# Designing a minibinder for a STAS/SEC14 domain-containing protein

How does a small protein hold a strand and a helix at once? On this STAS/SEC14 domain-containing protein from Pseudodesulfovibrio, the site pairs a helix face with a strand whose backbone offers hydrogen bonds and whose side chains mix charge with grease.

Target sequence: MAIKYEIIQEDGYIRIVTTGVLKSIDDLIQYGTLMYDQAIAAGIPRILLDEENMEDAAEASTIYRWCEHEVVAMTAAAGIRIAGICTAENFECNKVFETMLQNRSYNFKVFQNEQEAVAWLKS

Starting binder, 79 residues: VFEIRFPADKPPSGTLAARLFDVLPRPRLTFENDSAGPRLRIRARGDRARAEAVRRRLAEVDLAGDPDEAIDRALREFQ

All structures and outcomes here are computed predictions, untested by experiment. Each trial mutates the current lead, initially the starting binder.

## Trial 1: A18Y and R28V

What happens when a helix residue grows and a strand residue loses its charge? The pair is predicted to be harmful. In the current lead, Ala18 nestles against target Ala41 and Ala42, while binder Arg28 forms a salt bridge with target Glu6. The variant cannot be placed reliably; crowding or the missing charge could be responsible.

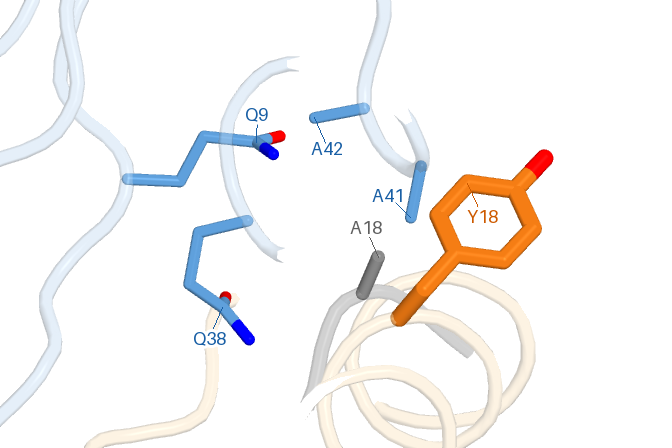
A18Y beside target Gln9, Gln38, Ala41 and Ala42, with the old side chain gray, the new one orange and target residues blue. Only one of the repeated predictions is pictured each time, with dashes for its possible hydrogen bonds; only those that persist from model to model count as bonds in the text.

## Trial 2: L29S and E32Q

Do serine and glutamine suit the binder's contact strand? The calculation disfavors them. Binder Leu29 shares a backbone hydrogen bond with target Ile7, and binder Glu32 rests against target Lys4. No dependable complex emerges afterward. Serine retains the backbone groups but may support the strand less well.

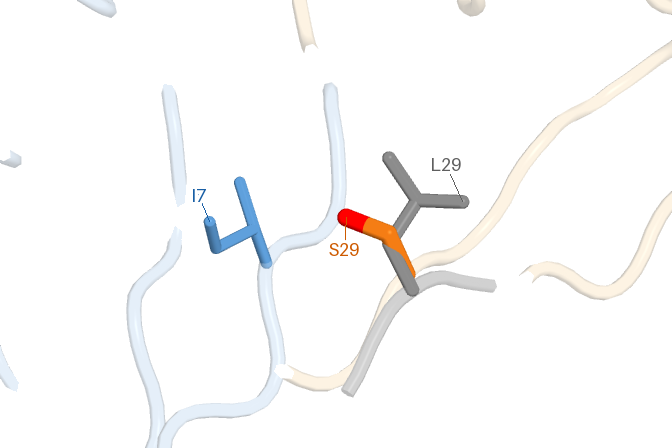
L29S beside target Ile7.

## Trial 3: D22R and T30V

How about reversing a helix charge and replacing a strand hydroxyl with a methyl? This is predicted to be helpful, and both mutations carry forward. Unlike the aspartate, binder Arg22 hydrogen-bonds to the backbone of target Ala41. Binder Val30 keeps threonine's contact with target Lys4 and adds Glu6, plausibly along their hydrocarbon stems. Either mutation could explain the gain.

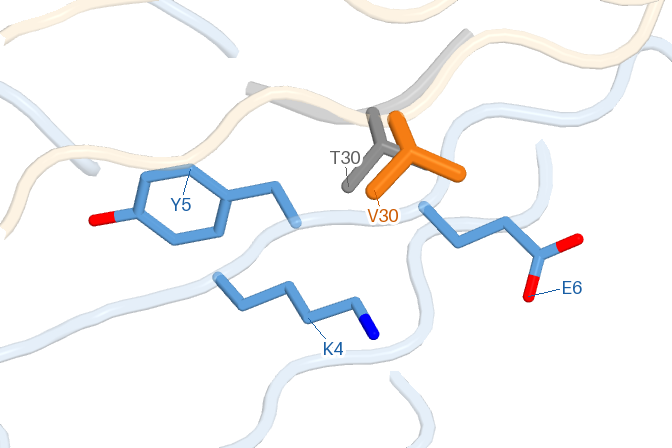
T30V beside target Lys4, Tyr5 and Glu6.

## Trial 4: F21R, L29I and V30M

Can the helix take another arginine while the strand's nonpolar residues change shape? The combination is strongly disfavored by the calculation, leaving the complex uncertain. Binder Phe21 covers target Ile7, Ile8 and Gln9, a largely nonpolar patch that may resist charge. The strand mutations could also disturb contacts with target Lys4, Glu6 and Ile7.

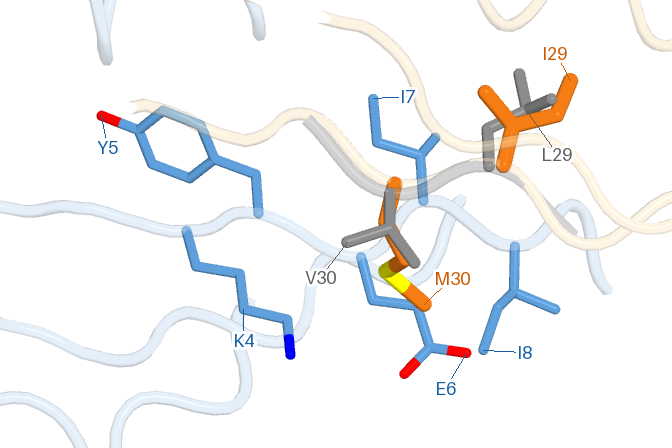
V30M and L29I, overlaid on the earlier design's pose, with target Lys4, Tyr5, Glu6, Ile7 and Ile8.

## Trial 5: T15V, F31I and R45G

What do two branched hydrophobic residues and a loop glycine bring? They are predicted to be harmless but no improvement, so the current lead stays. Binder Val15 touches target Asp37 as well as Ala41, and binder Ile31 touches target Ile7 as well as Tyr5. Binder position 45 makes no lasting contact either way. Losing the salt bridge from binder Glu32 to target Lys4 may offset the added packing.

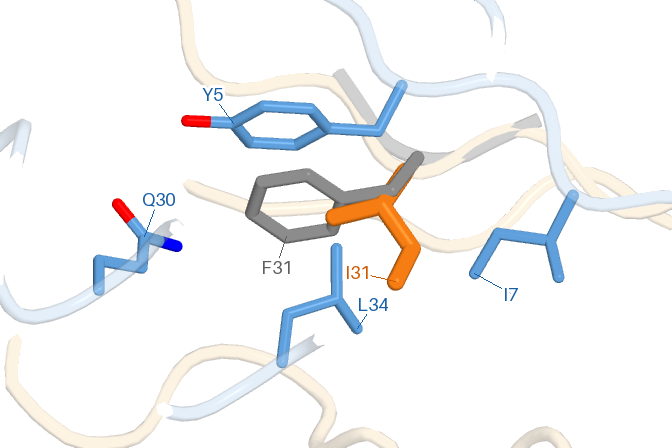
F31I among target Tyr5, Ile7, Gln30 and Leu34.

## Trial 6: F31I and R39V

And if F31I comes with a valine in the binder's third strand? This pair is favored by the calculation and kept. Binder Ile31 again preserves the backbone hydrogen bond with target Tyr5 and reaches Ile7, and the same salt bridge disappears. Binder position 39 has no stable target contact, though valine generally suits strands. The contrast with trial 5 suggests that the accompanying mutations matter.

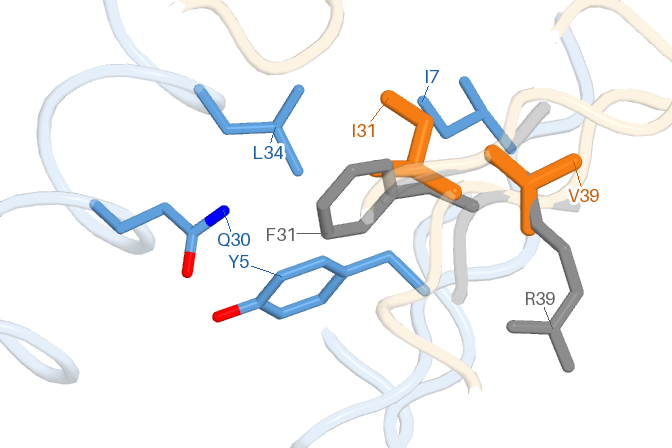
F31I and R39V, with target Tyr5, Ile7, Gln30 and Leu34.

## Trial 7: T15V, L16I and F21L

How does the contact helix respond to three aliphatic replacements? The set is predicted to help and joins the current lead. Binder Val15 adds target Asp37 to its Ala41 contact, while binder Leu21 retains only target Gln9 and position 16 stays uninvolved. Binder Arg19 gains a hydrogen bond to the backbone of target Ala41. Gains along the target's helix may outweigh the lost ring contacts.

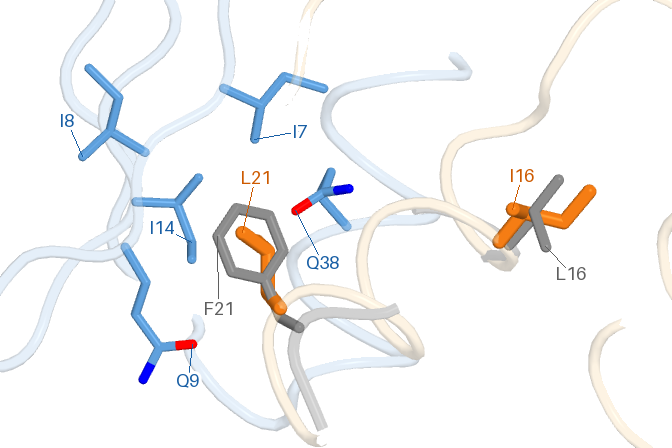
F21L and L16I, with target Ile7, Ile8, Gln9, Ile14 and Gln38.

## Trial 8: A17T, A18M and L29H

What if two helix alanines grow and the strand takes a histidine? The predicted harm is large, with no trustworthy placement. Binder Ala17 grazes target Ile7 and Gln38, and binder Ala18 lies against target Gln38, Ala41 and Ala42, so room may be scarce. Histidine might also unsettle the pairing with target Ile7.

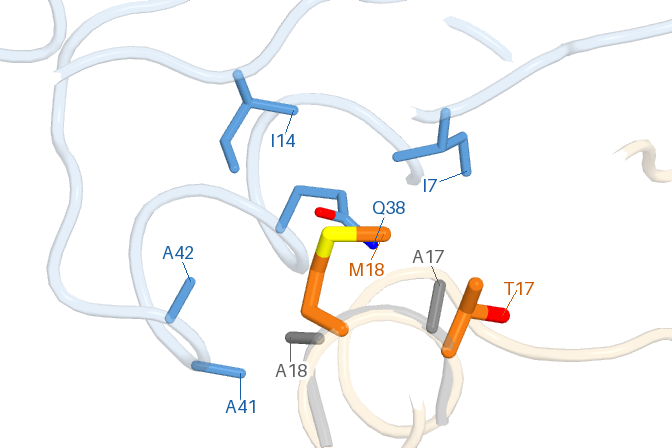
A18M and A17T, overlaid on the earlier design's pose, with target Ile7, Ile14, Gln38, Ala41 and Ala42.

## Trial 9: R26E and A44P

Do two loop mutations make a difference? The calculation favors them, and both stay. Neither binder position steadily touches the target before or after, so contacts do not explain the result.

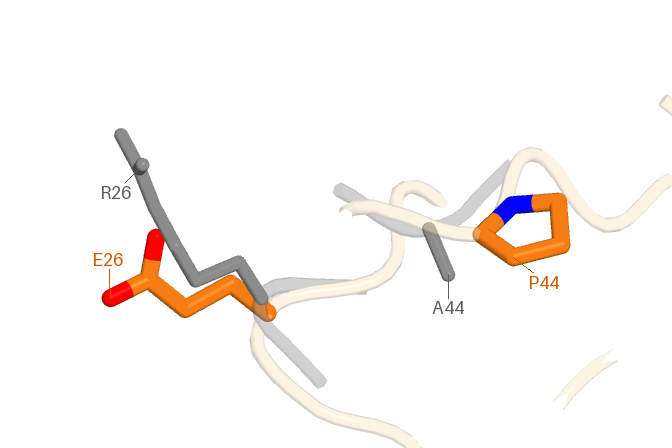
R26E and A44P, with no target residue near enough to draw.

## Trial 10: R19K and E32L

What comes of exchanging one positive residue for another and removing an acid? Together they are predicted to be very harmful. Binder Lys19 loses arginine's hydrogen bond to target Ala41, perhaps because lysine is shorter. Binder Leu32 still touches target Lys4 but cannot balance its charge, and binder Arg41 now sits near that lysine, suggesting repulsion.

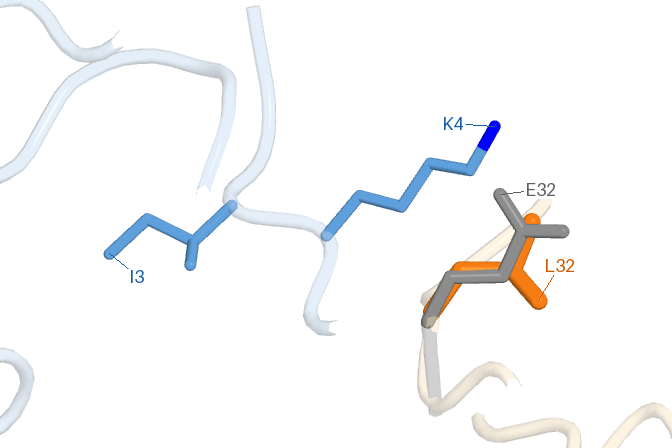
E32L beside target Ile3 and Lys4.

## Trial 11: V15P and L29F

How do a helix proline and a strand phenylalanine fare? The calculation heavily disfavors them and settles on no clear complex. Proline may distort the helix where binder Val15 meets target Asp37 and Ala41. A ring replacing binder Leu29 could also shift the backbone paired with target Ile7.

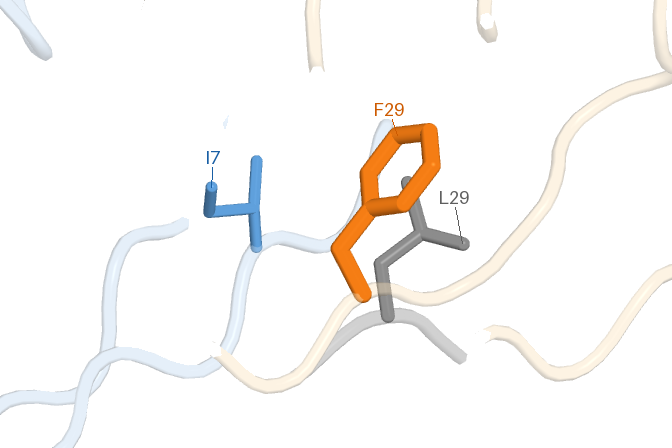
L29F beside target Ile7.

## Trial 12: L20V, R45G and V61A

What about trimming one helix residue and two loop residues? This is predicted to be helpful, and all three carry forward. None of these binder positions holds a consistent target contact in either design, so any effect is presumably indirect.

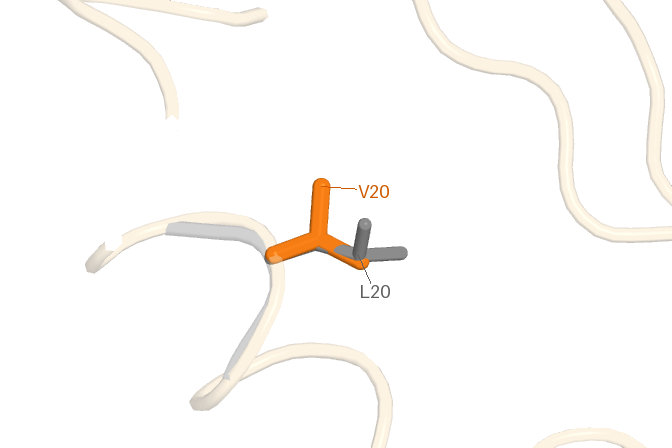
L20V, with no target residue close enough to show.

## Trial 13: V15I and A18F

Does more bulk suit the face against the target's helix? It is strongly disfavored by the calculation, and the docking becomes uncertain. Binder Val15 and Ala18 together cover target Asp37, Ala41 and Ala42, and the Ala18 backbone hydrogen-bonds to target Gln38. Every larger residue tried at binder position 18 accompanies a setback, suggesting a tight fit, although none is tested alone.

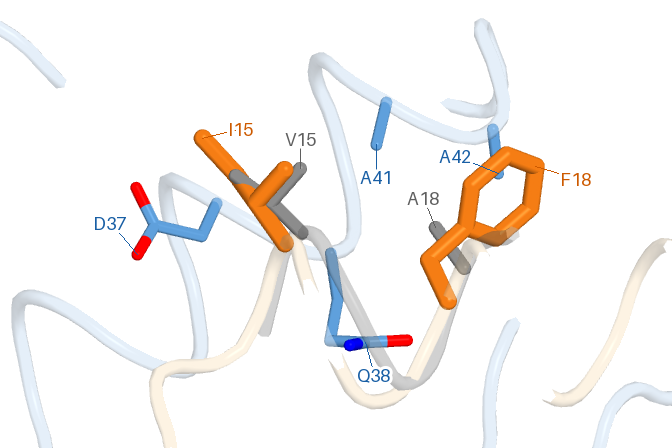
A18F and V15I, with target Asp37, Gln38, Ala41 and Ala42.

## Trial 14: V15T, R28T and I31F

What if two starting residues return alongside a strand threonine? The result is predicted to be very harmful, with no reliable arrangement. Threonine cannot reproduce binder Arg28's salt bridge to target Glu6. The reversions may also cost packing, since binder Val15 reaches target Asp37 and binder Ile31 meets target Met1, Tyr5 and Ile7.

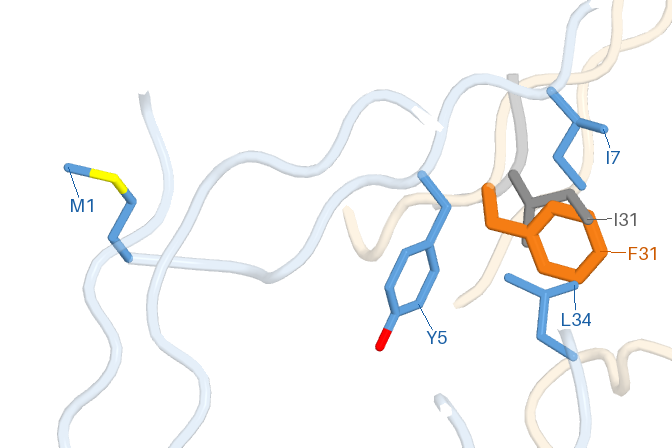
I31F among target Met1, Tyr5, Ile7 and Leu34.

## Trial 15: G14A and L21E

Can the helix accept an extra methyl and an acid? The calculation sharply disfavors the pair and cannot place it with confidence. Binder Gly14 skims target Leu34, Asp37 and Gln38, where a methyl might intrude. Replacing binder Leu21, which touches target Gln9, again introduces charge near the target's isoleucines.

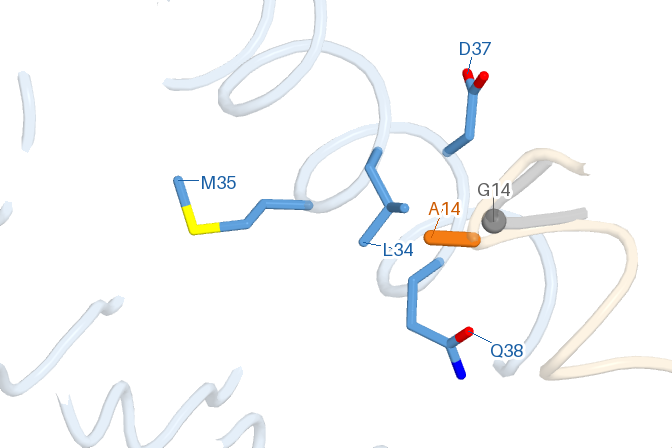
G14A, overlaid on the earlier design's pose, with target Leu34, Met35, Asp37 and Gln38.

## Trial 16: V30T, I31F and R50L

How do the original strand residues perform with a leucine in the second helix? Large harm is predicted, and the binding geometry is unresolved. Binder Val30 and Ile31 contact the target from Lys4 through Ile7, and reverting them may loosen that fit. Binder Arg50 has no regular target contact, but its replacement could affect the fold.

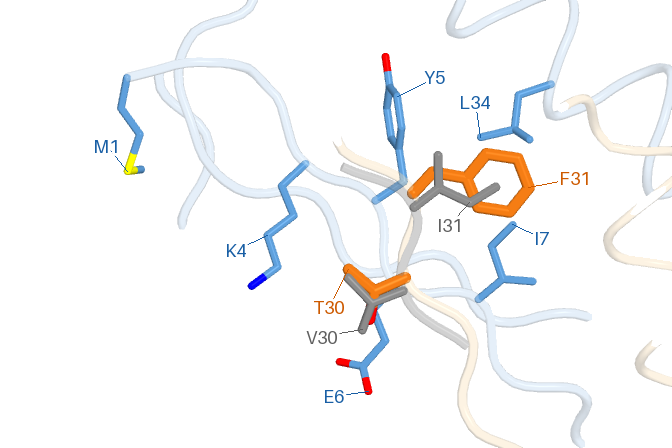
I31F and V30T, with target Met1, Lys4, Tyr5, Glu6, Ile7 and Leu34.

## Trial 17: L21F and P27A

What happens when the helix regains its ring and a loop loses a proline? The calculation favors this pair, and it is kept. Binder Phe21 spans target Ile7, Ile8 and Gln9, where leucine reaches only Gln9. Binder Ala27, like the proline, just brushes those isoleucines. Binder Ala17 gains contact with target Gln38 as binder Ala18 loses its hydrogen bond there, and binder Pro11 leaves target Met1. The broader ring coverage plausibly contributes.

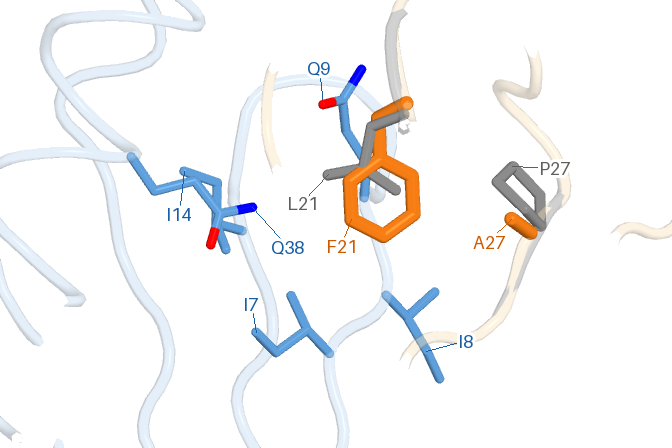
L21F and P27A, with target Ile7, Ile8, Gln9, Ile14 and Gln38.

## The resulting binder

Trial 17 gives the best design overall, predicted to be far better than the start and with a confidently modelled interface.

Final sequence: VFEIRFPADKPPSGVIAARVFRVLPEARLVIENDSAGPVLRIRPGGDRARAEAVRRRLAEADLAGDPDEAIDRALREFQ

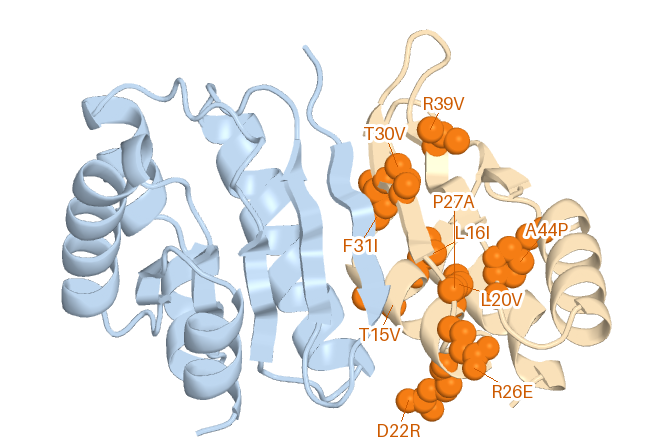
The final complex, with the target pale blue, the binder pale orange and side chains that differ from the start as orange spheres.

## What this target wants

The predictions favor a binder strand whose Leu29 and Ile31 backbones pair with target Ile7 and Tyr5. Branched nonpolar side chains suit binder positions 30 and 31, flanked by complementary charges: Arg28 for target Glu6, and Glu32 near target Lys4.

On the binder's helix, they favor Val15 against target Asp37 and Ala41, small residues at positions 14, 17 and 18, and a hydrophobic residue at 21, where phenylalanine covers more of the target's strand than leucine.

They disfavor designs with bulk at binder position 18, charge at 21, proline at 15, a replacement for Leu29, or loss of either flanking charge. Because every trial combines mutations, these single-position preferences remain inferences.